A phenylalanine on a β-strand of a bacterial ester cyclase anchors the largely hydrophobic surface against which this 74-residue minibinder lays its first and third helices. All structures and binding effects here are computed, not measured.

Target: MSSNLEGNKALGRRFFAAIESGNFSVFDEIVTQDYDDHLAGQGRGREALKQYFAGLHSAFADLKLPISAIVAEGDQVAVLNAVRGTHKGDFAGVKATGREINTMAFRLYRIENGHLAEHWEVADFSTLMQQLQG

Starting binder: MREEVQKKIDEILRRLMPLLITGEVTEEELEKIRKEVRKVYREAKKVDEELTQKAEMLAAAARFVKPKKREVEQ

Predicted structure:
């Protein structure tokens, strides 16, 4: 029981570290092949996830995702994290502004057999847009 | 309408964020926030699926808050 919950939180931390470092080969070990990401909107699966985060690194220099809270319950892990970086490439149709971002997101993951299998999120969009607009 | 609902979602999220970290809220106060979430969820359903999913995640965030404050005085 407790080892499952702690293991699930460790999985979340490993995932975020892989995102920050750009070491997406880690996803082959910890993300299901058919990963269902409700945020991404166009690609299902682990390979689409790698492409998404490669794009995020292209859009934001010095990308950091510090975790403020991480809670495991049942087969779910909830993460509250910051998104920090410098806007240096196209993002969501917005050309690079050179501005710093620092906004927060709540993310929910479903774990399946020791792998991240499904993801939802809600992020502070208004703070992000204020930062990009100056 | 979309922008207004998005703003409400962001505002509720900002109120939930510190509570996820600290739990400095009573169960009664948290239930008031859950009521606000249900209201914005109904508004989001009138707009699109994306905002609806975001409102659902506010509900999830509120579920993960562990209230540590108690009503000790009456």
């Amino acid at each position: 029981m407790s080892s499952n919950l702690e293991g699930n939180k460790a999985l979340g931390r490993r995932f975020f570290a892989a995102i920050e470092s750009g070491n997406f080969s880690v996803f082959d070990e910890i993300v299901t092949q058919d990963y269902d990401d409700h945020l991404a909107g166009q690609g299902r699966g682990r390979e689409a996830l790698k492409q998404y985060f490669a794009g995020l690194h292209s859009a934001f220099a010095d990308l950091k995702l510090p975790i403020s809270a991480i809670v495991a319950e049942g087969d779910q892990v909830a993460v509250l994290n910051a998104v920090r970086g410098t806007h240096k490439g196209d993002f969501a149709g917005v050309k690079a502004t050179g501005r710093e971002i620092n906004t927060m997101a709540f993310r929910l993951y479903r774990i399946e057999n020791g792998h991240l299998a499904e993801h939802w999120e809600v992020a502070d969009f208004s703070t992000l847009m204020q930062q990009l607009q100056g | 309408m979309r922008e207004e609902v998005q703003k409400k979602i962001d505002e509720i999220l900002r109120r939930l964020m510190p509570l996820l970290i600290t739990g400095e809220v009573t169960e009664e106060e948290l239930e008031k926030i859950r009521k606000e979430v249900r209201k914005v969820y109904r508004e989001a359903k009138k707009v699109d699926e994306e905002l609806t999913q975001k409102a659902e995640m506010l509900a999830a965030a509120a579920r993960f808050v562990k209230p540590k404050k108690r009503e000790v005085e009456q």

That phenylalanine, F106, meets the binder's L20, A60 and A61. The site extends to target V71 and E73 on one side, and to W120, V122, D124 and S126 on the other. Each mutant is made from the parent sequence, meaning the best design so far.

## Mutant 1: L13M

Upon L13M, the complex is predicted to form far less readily. In helix 1, L13 rests against target V122, A123 and D124, but with methionine the binder cannot be placed reliably. A longer, more flexible chain may fit this spot poorly despite being hydrophobic.

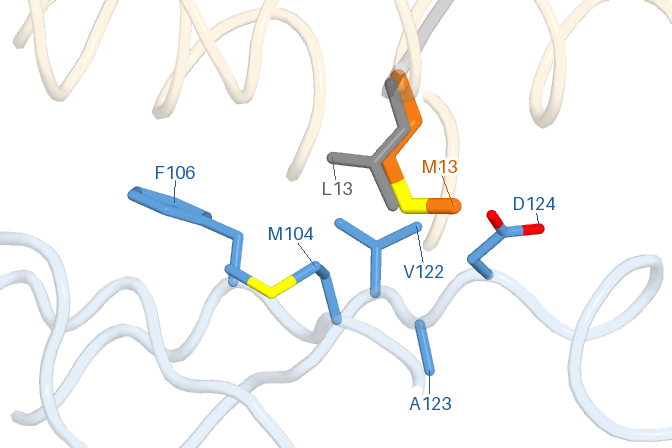
L13M near target V122, A123 and D124, with the old side chain gray, the new one orange and target residues blue. Here and below, any dashes link polar atoms that lie close in one sampled model; the text goes by what most predictions agree on, which may be fewer bonds.

## Mutant 2: R14L and A60L

R14L with A60L is likely to be very detrimental to binding. R14 forms a salt bridge with target D124 and a hydrogen bond to S126, while A60 sits against F106. The mutant has no dependable pose. Lost polar bonds or crowding at F106 could each be responsible.

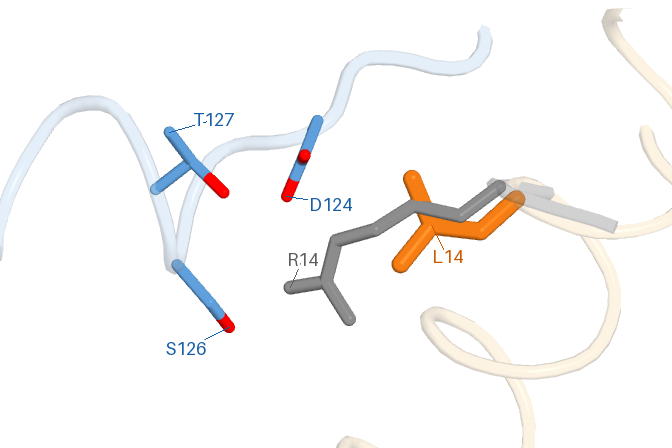
R14L beside target D124, S126 and T127.

## Mutant 3: D10Y and L20F

The D10Y/L20F mutant is one to drop, with much worse predicted binding. F20 keeps leucine's contacts with target L80 and F106 and adds A69, V71 and A78. Y10, however, merely leans on target S126, where aspartate made hydrogen bonds, and binder Q53 loses its bond to the E121 backbone. The added hydrophobic contact apparently fails to compensate.

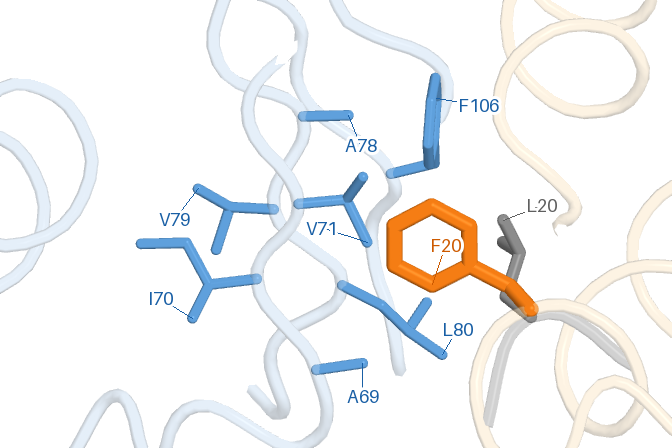
L20F among target A69, V71, A78, L80 and F106.

## Mutant 4: L13I

For L13I, modelled binding is far weaker than the parent sequence's. Leucine's packing on target V122 through D124 gives way to an uncertain pose. Isoleucine has the same volume but branches nearer the backbone, so, taken with L13M, this suggests that shape matters here.

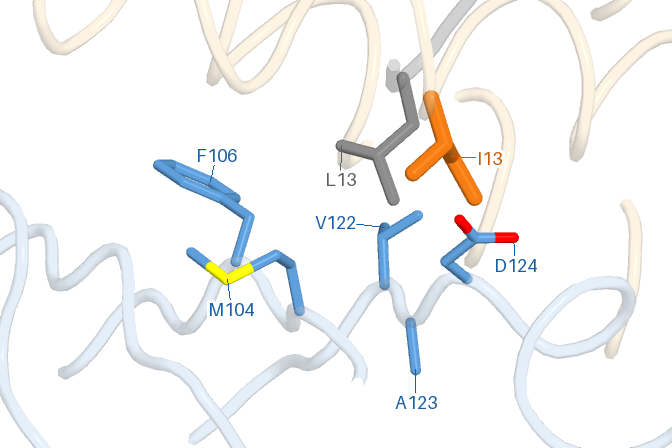
L13I near target V122, A123 and D124.

## Mutant 5: Q53H

With Q53H, the complex is expected to form much less readily. From helix 3, Q53 lies against target W120 and hydrogen-bonds to the E121 backbone. Histidine makes no lasting contact, and binder A60 also leaves F106. The rigid ring probably cannot follow glutamine's path to the target.

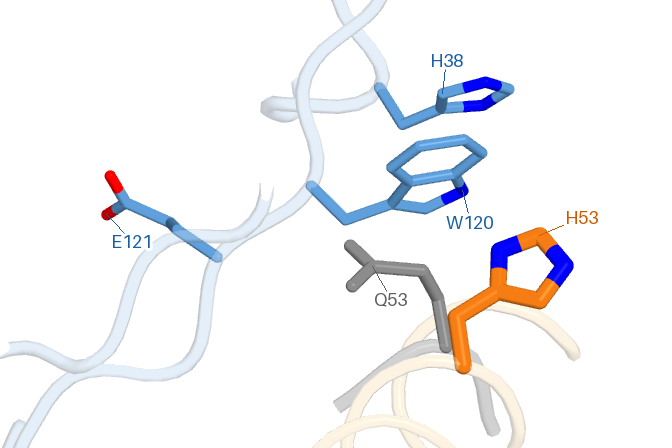
Q53H beside target H38, W120 and E121.

## Mutant 6: Q6I and F64A

Combining Q6I and F64A is predicted to harm binding severely. Position 6 has no persistent contact either way. F64 spans target V71, E73, A78 and L108, whereas A64 ends up on V122 in a different pose. Losing the ring is the likelier cause, though the pair does not isolate it.

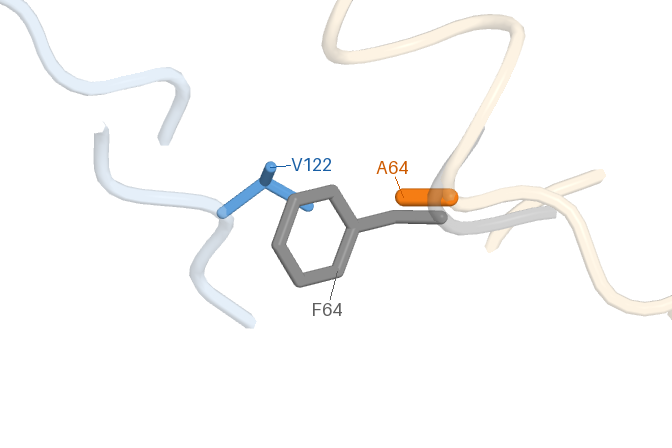
F64A near target V122, with the old binder laid onto the new pose.

## Mutant 7: M57L

M57L is discarded, as its computed binding is far worse. Leucine retains methionine's contacts with target L108, W120, E121 and V122, and adds F106. Yet its neighbors let go: Q53 loses its backbone hydrogen bond, L58 leaves V122 and A60 leaves F106. The branched chain may keep helix 3 from seating properly.

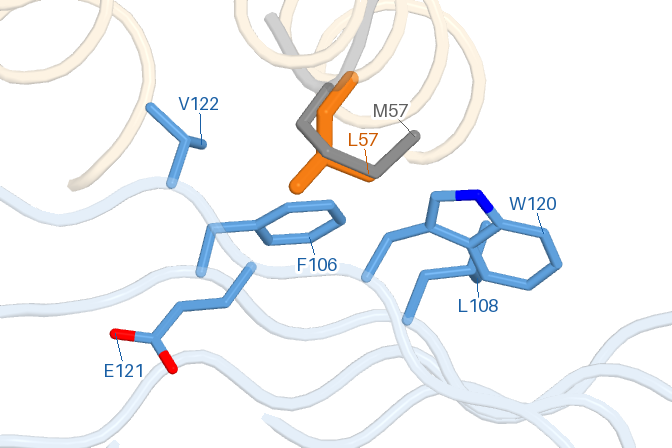
M57L among target F106, L108, W120 and V122.

## Mutant 8: R14K

The R14K mutant is predicted to bind more strongly than the parent sequence. Lysine preserves the salt bridge to target D124 and the hydrogen bond to S126, without arginine's packing on D124. Binder D10 loses its S126 bonds but also its close approach to D124, so relief of charge repulsion may explain the gain. R14K is carried forward.

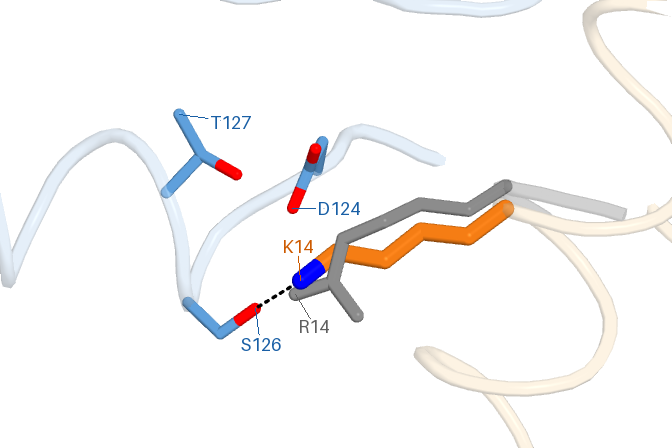
R14K beside target D124, S126 and T127.

## Mutant 9: L58W and A61Y

Upon L58W and A61Y, the modelled complex forms far less readily. L58 touches target V122 and A61 faces F106, but with both aromatic no reliable pose emerges. There is probably too little room beneath helix 3 for one or both rings.

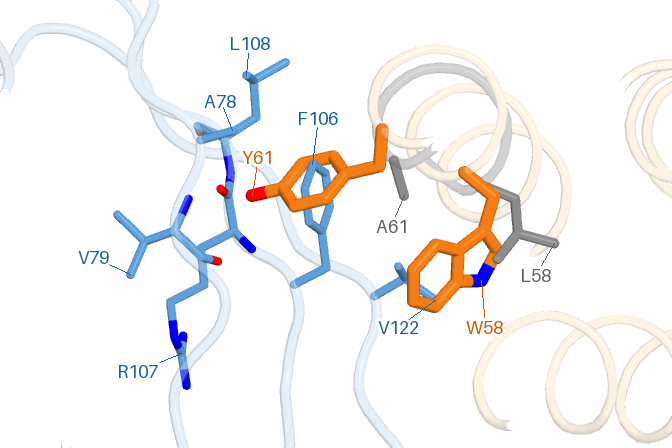
A61Y and L58W near target F106, L108 and V122, with the mutant laid onto the earlier pose.

## Mutant 10: K14R and M57I

K14R with M57I is likely to weaken binding greatly. The restored arginine pairs with target D124 but misses S126. I57 trades target L108 for F106, while binder L20 leaves L80 and A60 leaves F106. The reversion presumably costs something, and branching at 57 may add to that, as M57L suggests.

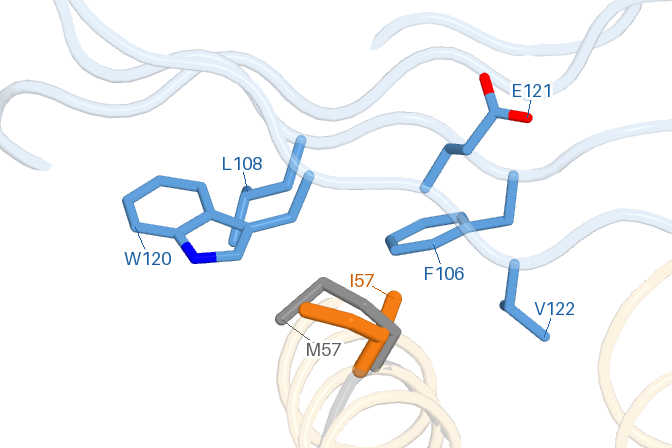
M57I among target F106, L108, W120 and V122.

## Mutant 11: A61M

The A61M mutant is set aside, with far poorer predicted binding. Methionine still meets target F106, but the binder shifts: L13 loses A123, K14 its bond to S126, and Q53 its packing on W120. In this background, the added bulk seems to displace the helices.

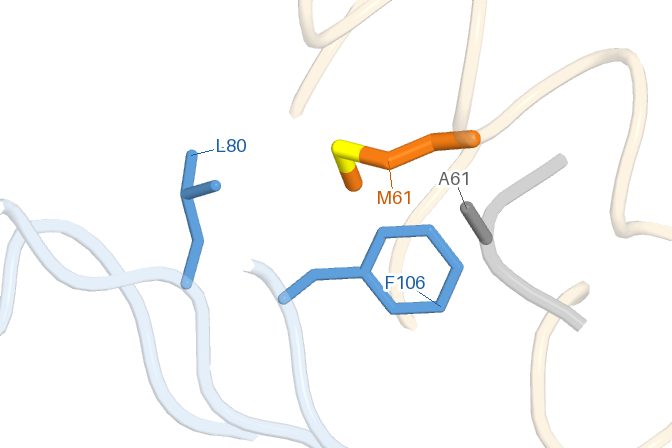
A61M beside target L80 and F106.

## Mutant 12: D10E

For D10E, computed binding falls far below that of the parent sequence. D10 now only grazes target A123 and S126, and glutamate leaves the pose unresolved. Its extra reach might bring negative charge back toward target D124, though no contacts confirm this.

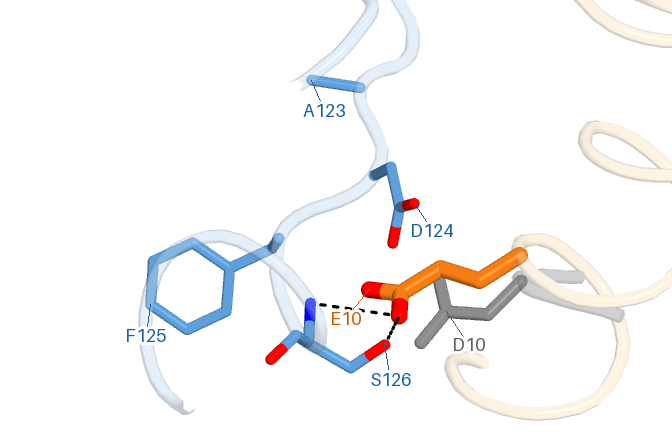
D10E near target A123, D124 and S126.

## Mutant 13: K54Q and A61M

With K54Q and A61M, the complex is predicted to form more readily. Q54 stays on target V122 and M61 on F106, like the residues they replace. Binder L13 gains packing on D124, while K14 loses its S126 bond. Since A61M alone does badly, K54Q appears to make the methionine acceptable, although the contacts do not show how, and K54Q is untested alone. Both join R14K in the parent sequence.

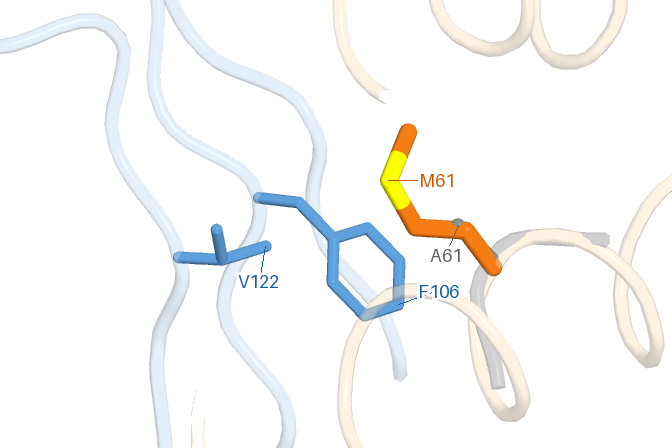
A61M with target F106 and V122.

## Mutant 14: P67V

P67V is likely neutral for binding. This binder loop position makes no sustained target contact as either proline or valine, which fits the result. The parent sequence keeps proline.

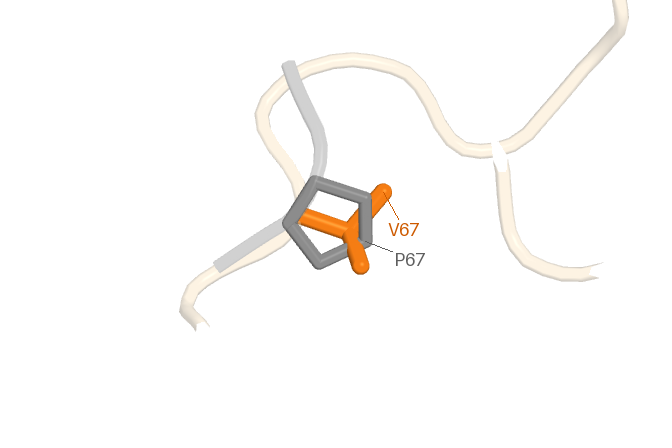
P67V, with no target residue close enough to draw.

## Mutant 15: Q53R and K66R

The Q53R/K66R mutant brings no real gain or loss in predicted binding. Q53, now without its E121 bond, still lies on target W120, whereas arginine only brushes H38. In the binder loop, R66 skims target V71 through E73, where lysine skimmed V71. Neither makes a firm contact, and neither is kept.

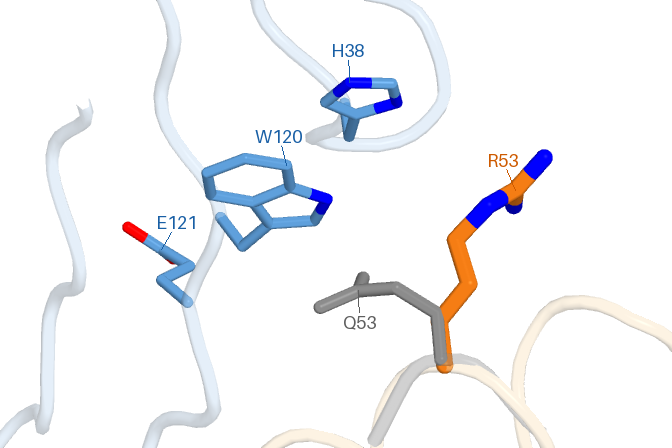
Q53R beside target H38, W120 and E121.

## Mutant 16: Q53R and P67V

The Q53R/P67V mutant is expected to bind about as strongly as the parent sequence, which stays unchanged. R53 again exchanges target W120 for a glancing touch on H38, and V67 remains unengaged. That W120 contact seems dispensable here, so its loss alone may not explain Q53H in the earlier background.

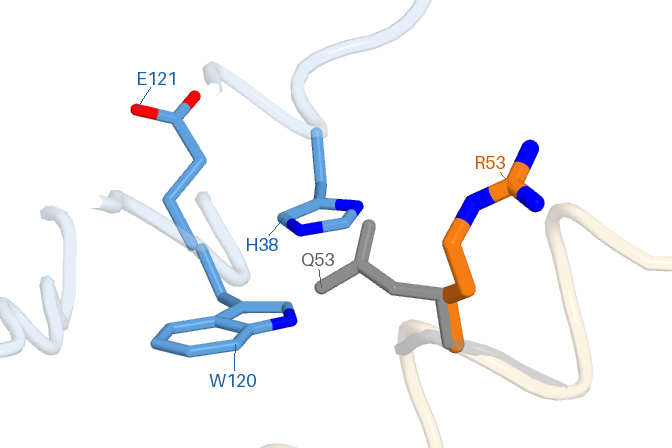
Q53R near target H38, W120 and E121.

## Mutant 17: K14Y and L58D

Upon K14Y and L58D, the computed complex forms much less readily. By now K14 only lightly touches target D124, S126 and T127, as L58 does V122, yet the mutant has no trustworthy pose. Removing a positive charge near D124 or putting a carboxylate beside valine could each be costly.

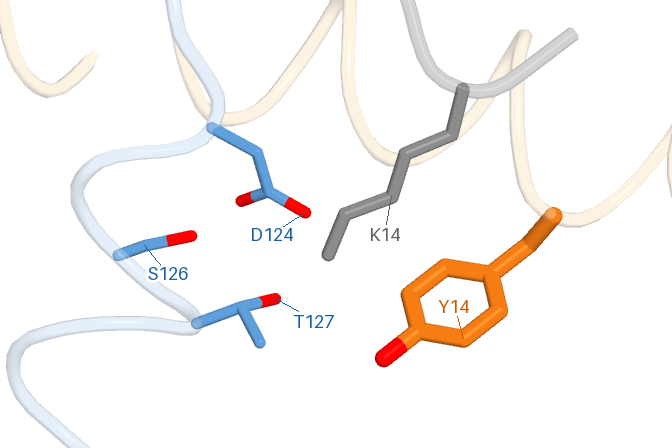
K14Y near target D124, S126 and T127, with the mutant laid onto the earlier pose.

## Mutant 18: F64E

F64E is predicted to be strongly detrimental to binding. The ring's contacts with target V71, E73, A78 and L108 disappear, and E64 lands on V122 in a rearranged complex. Glutamate probably suits neither the hydrophobic patch nor the charge of E73.

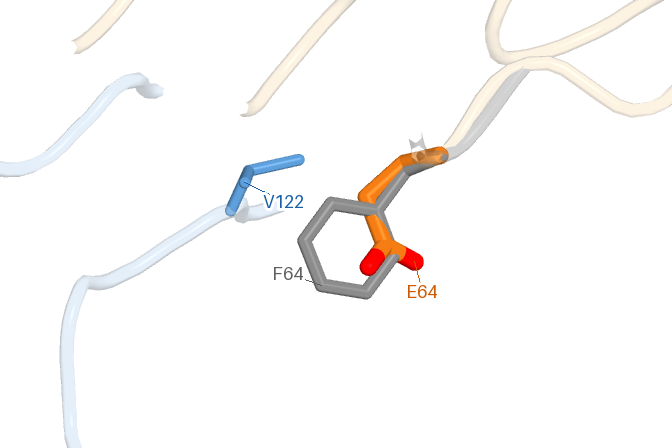
F64E near target V122, with the old binder laid onto the new pose.

## Mutant 19: L13F and A60I

The L13F/A60I mutant is dropped for worse predicted binding. F13 gains target M104, A105 and F106 but loses A123, and I60 presses on F106 and L108, which alanine scarcely reached. Binder D10 also returns close to target D124. That repulsion, or strain from the added bulk, may outweigh the extra packing.

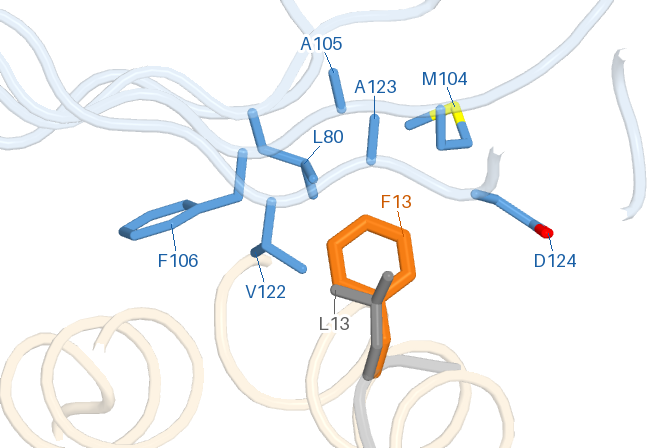
L13F among target M104, A105, F106, V122 and D124.

## What the target wants

The best design overall carries R14K, K54Q and A61M: MREEVQKKIDEILKRLMPLLITGEVTEEELEKIRKEVRKVYREAKKVDEELTQQAEMLAAMARFVKPKKREVEQ

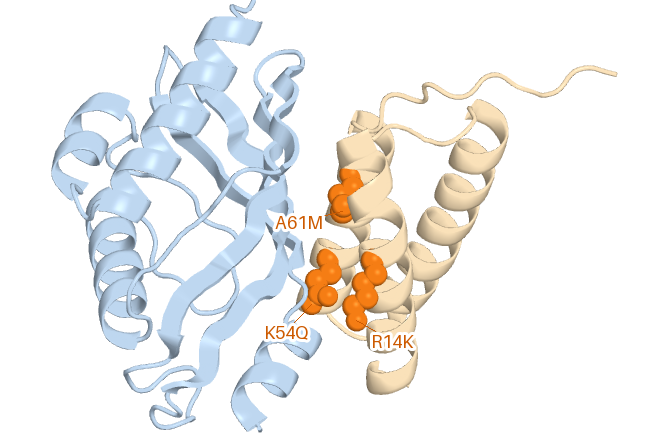
The final complex, with the target pale blue, the binder pale orange and side chains changed from the start as orange spheres.

The predictions favor a closely fitted hydrophobic face on two helices. On helix 1, they prefer leucine at 13 against target V122 through D124. On helix 3, they prefer unbranched methionine at 57 by L108 and W120, and phenylalanine at 64 over V71 and A78. Methionine at 61 suits target F106 when accompanied by glutamine at 54. Binder M17, L20 and I21 cover target L80, and R63 bonds to E73 and Q76, although none of these is tested individually.

At the rim, the predictions favor lysine at 14 near target D124, and accept glutamine or, in the final background, arginine at 53. They argue against histidine at 53, glutamate at 10 or 64, and branching at 57. Extra bulk at 58, 60 or 61 calls for caution, since a larger side chain seems useful only if the rest of the binder stays seated.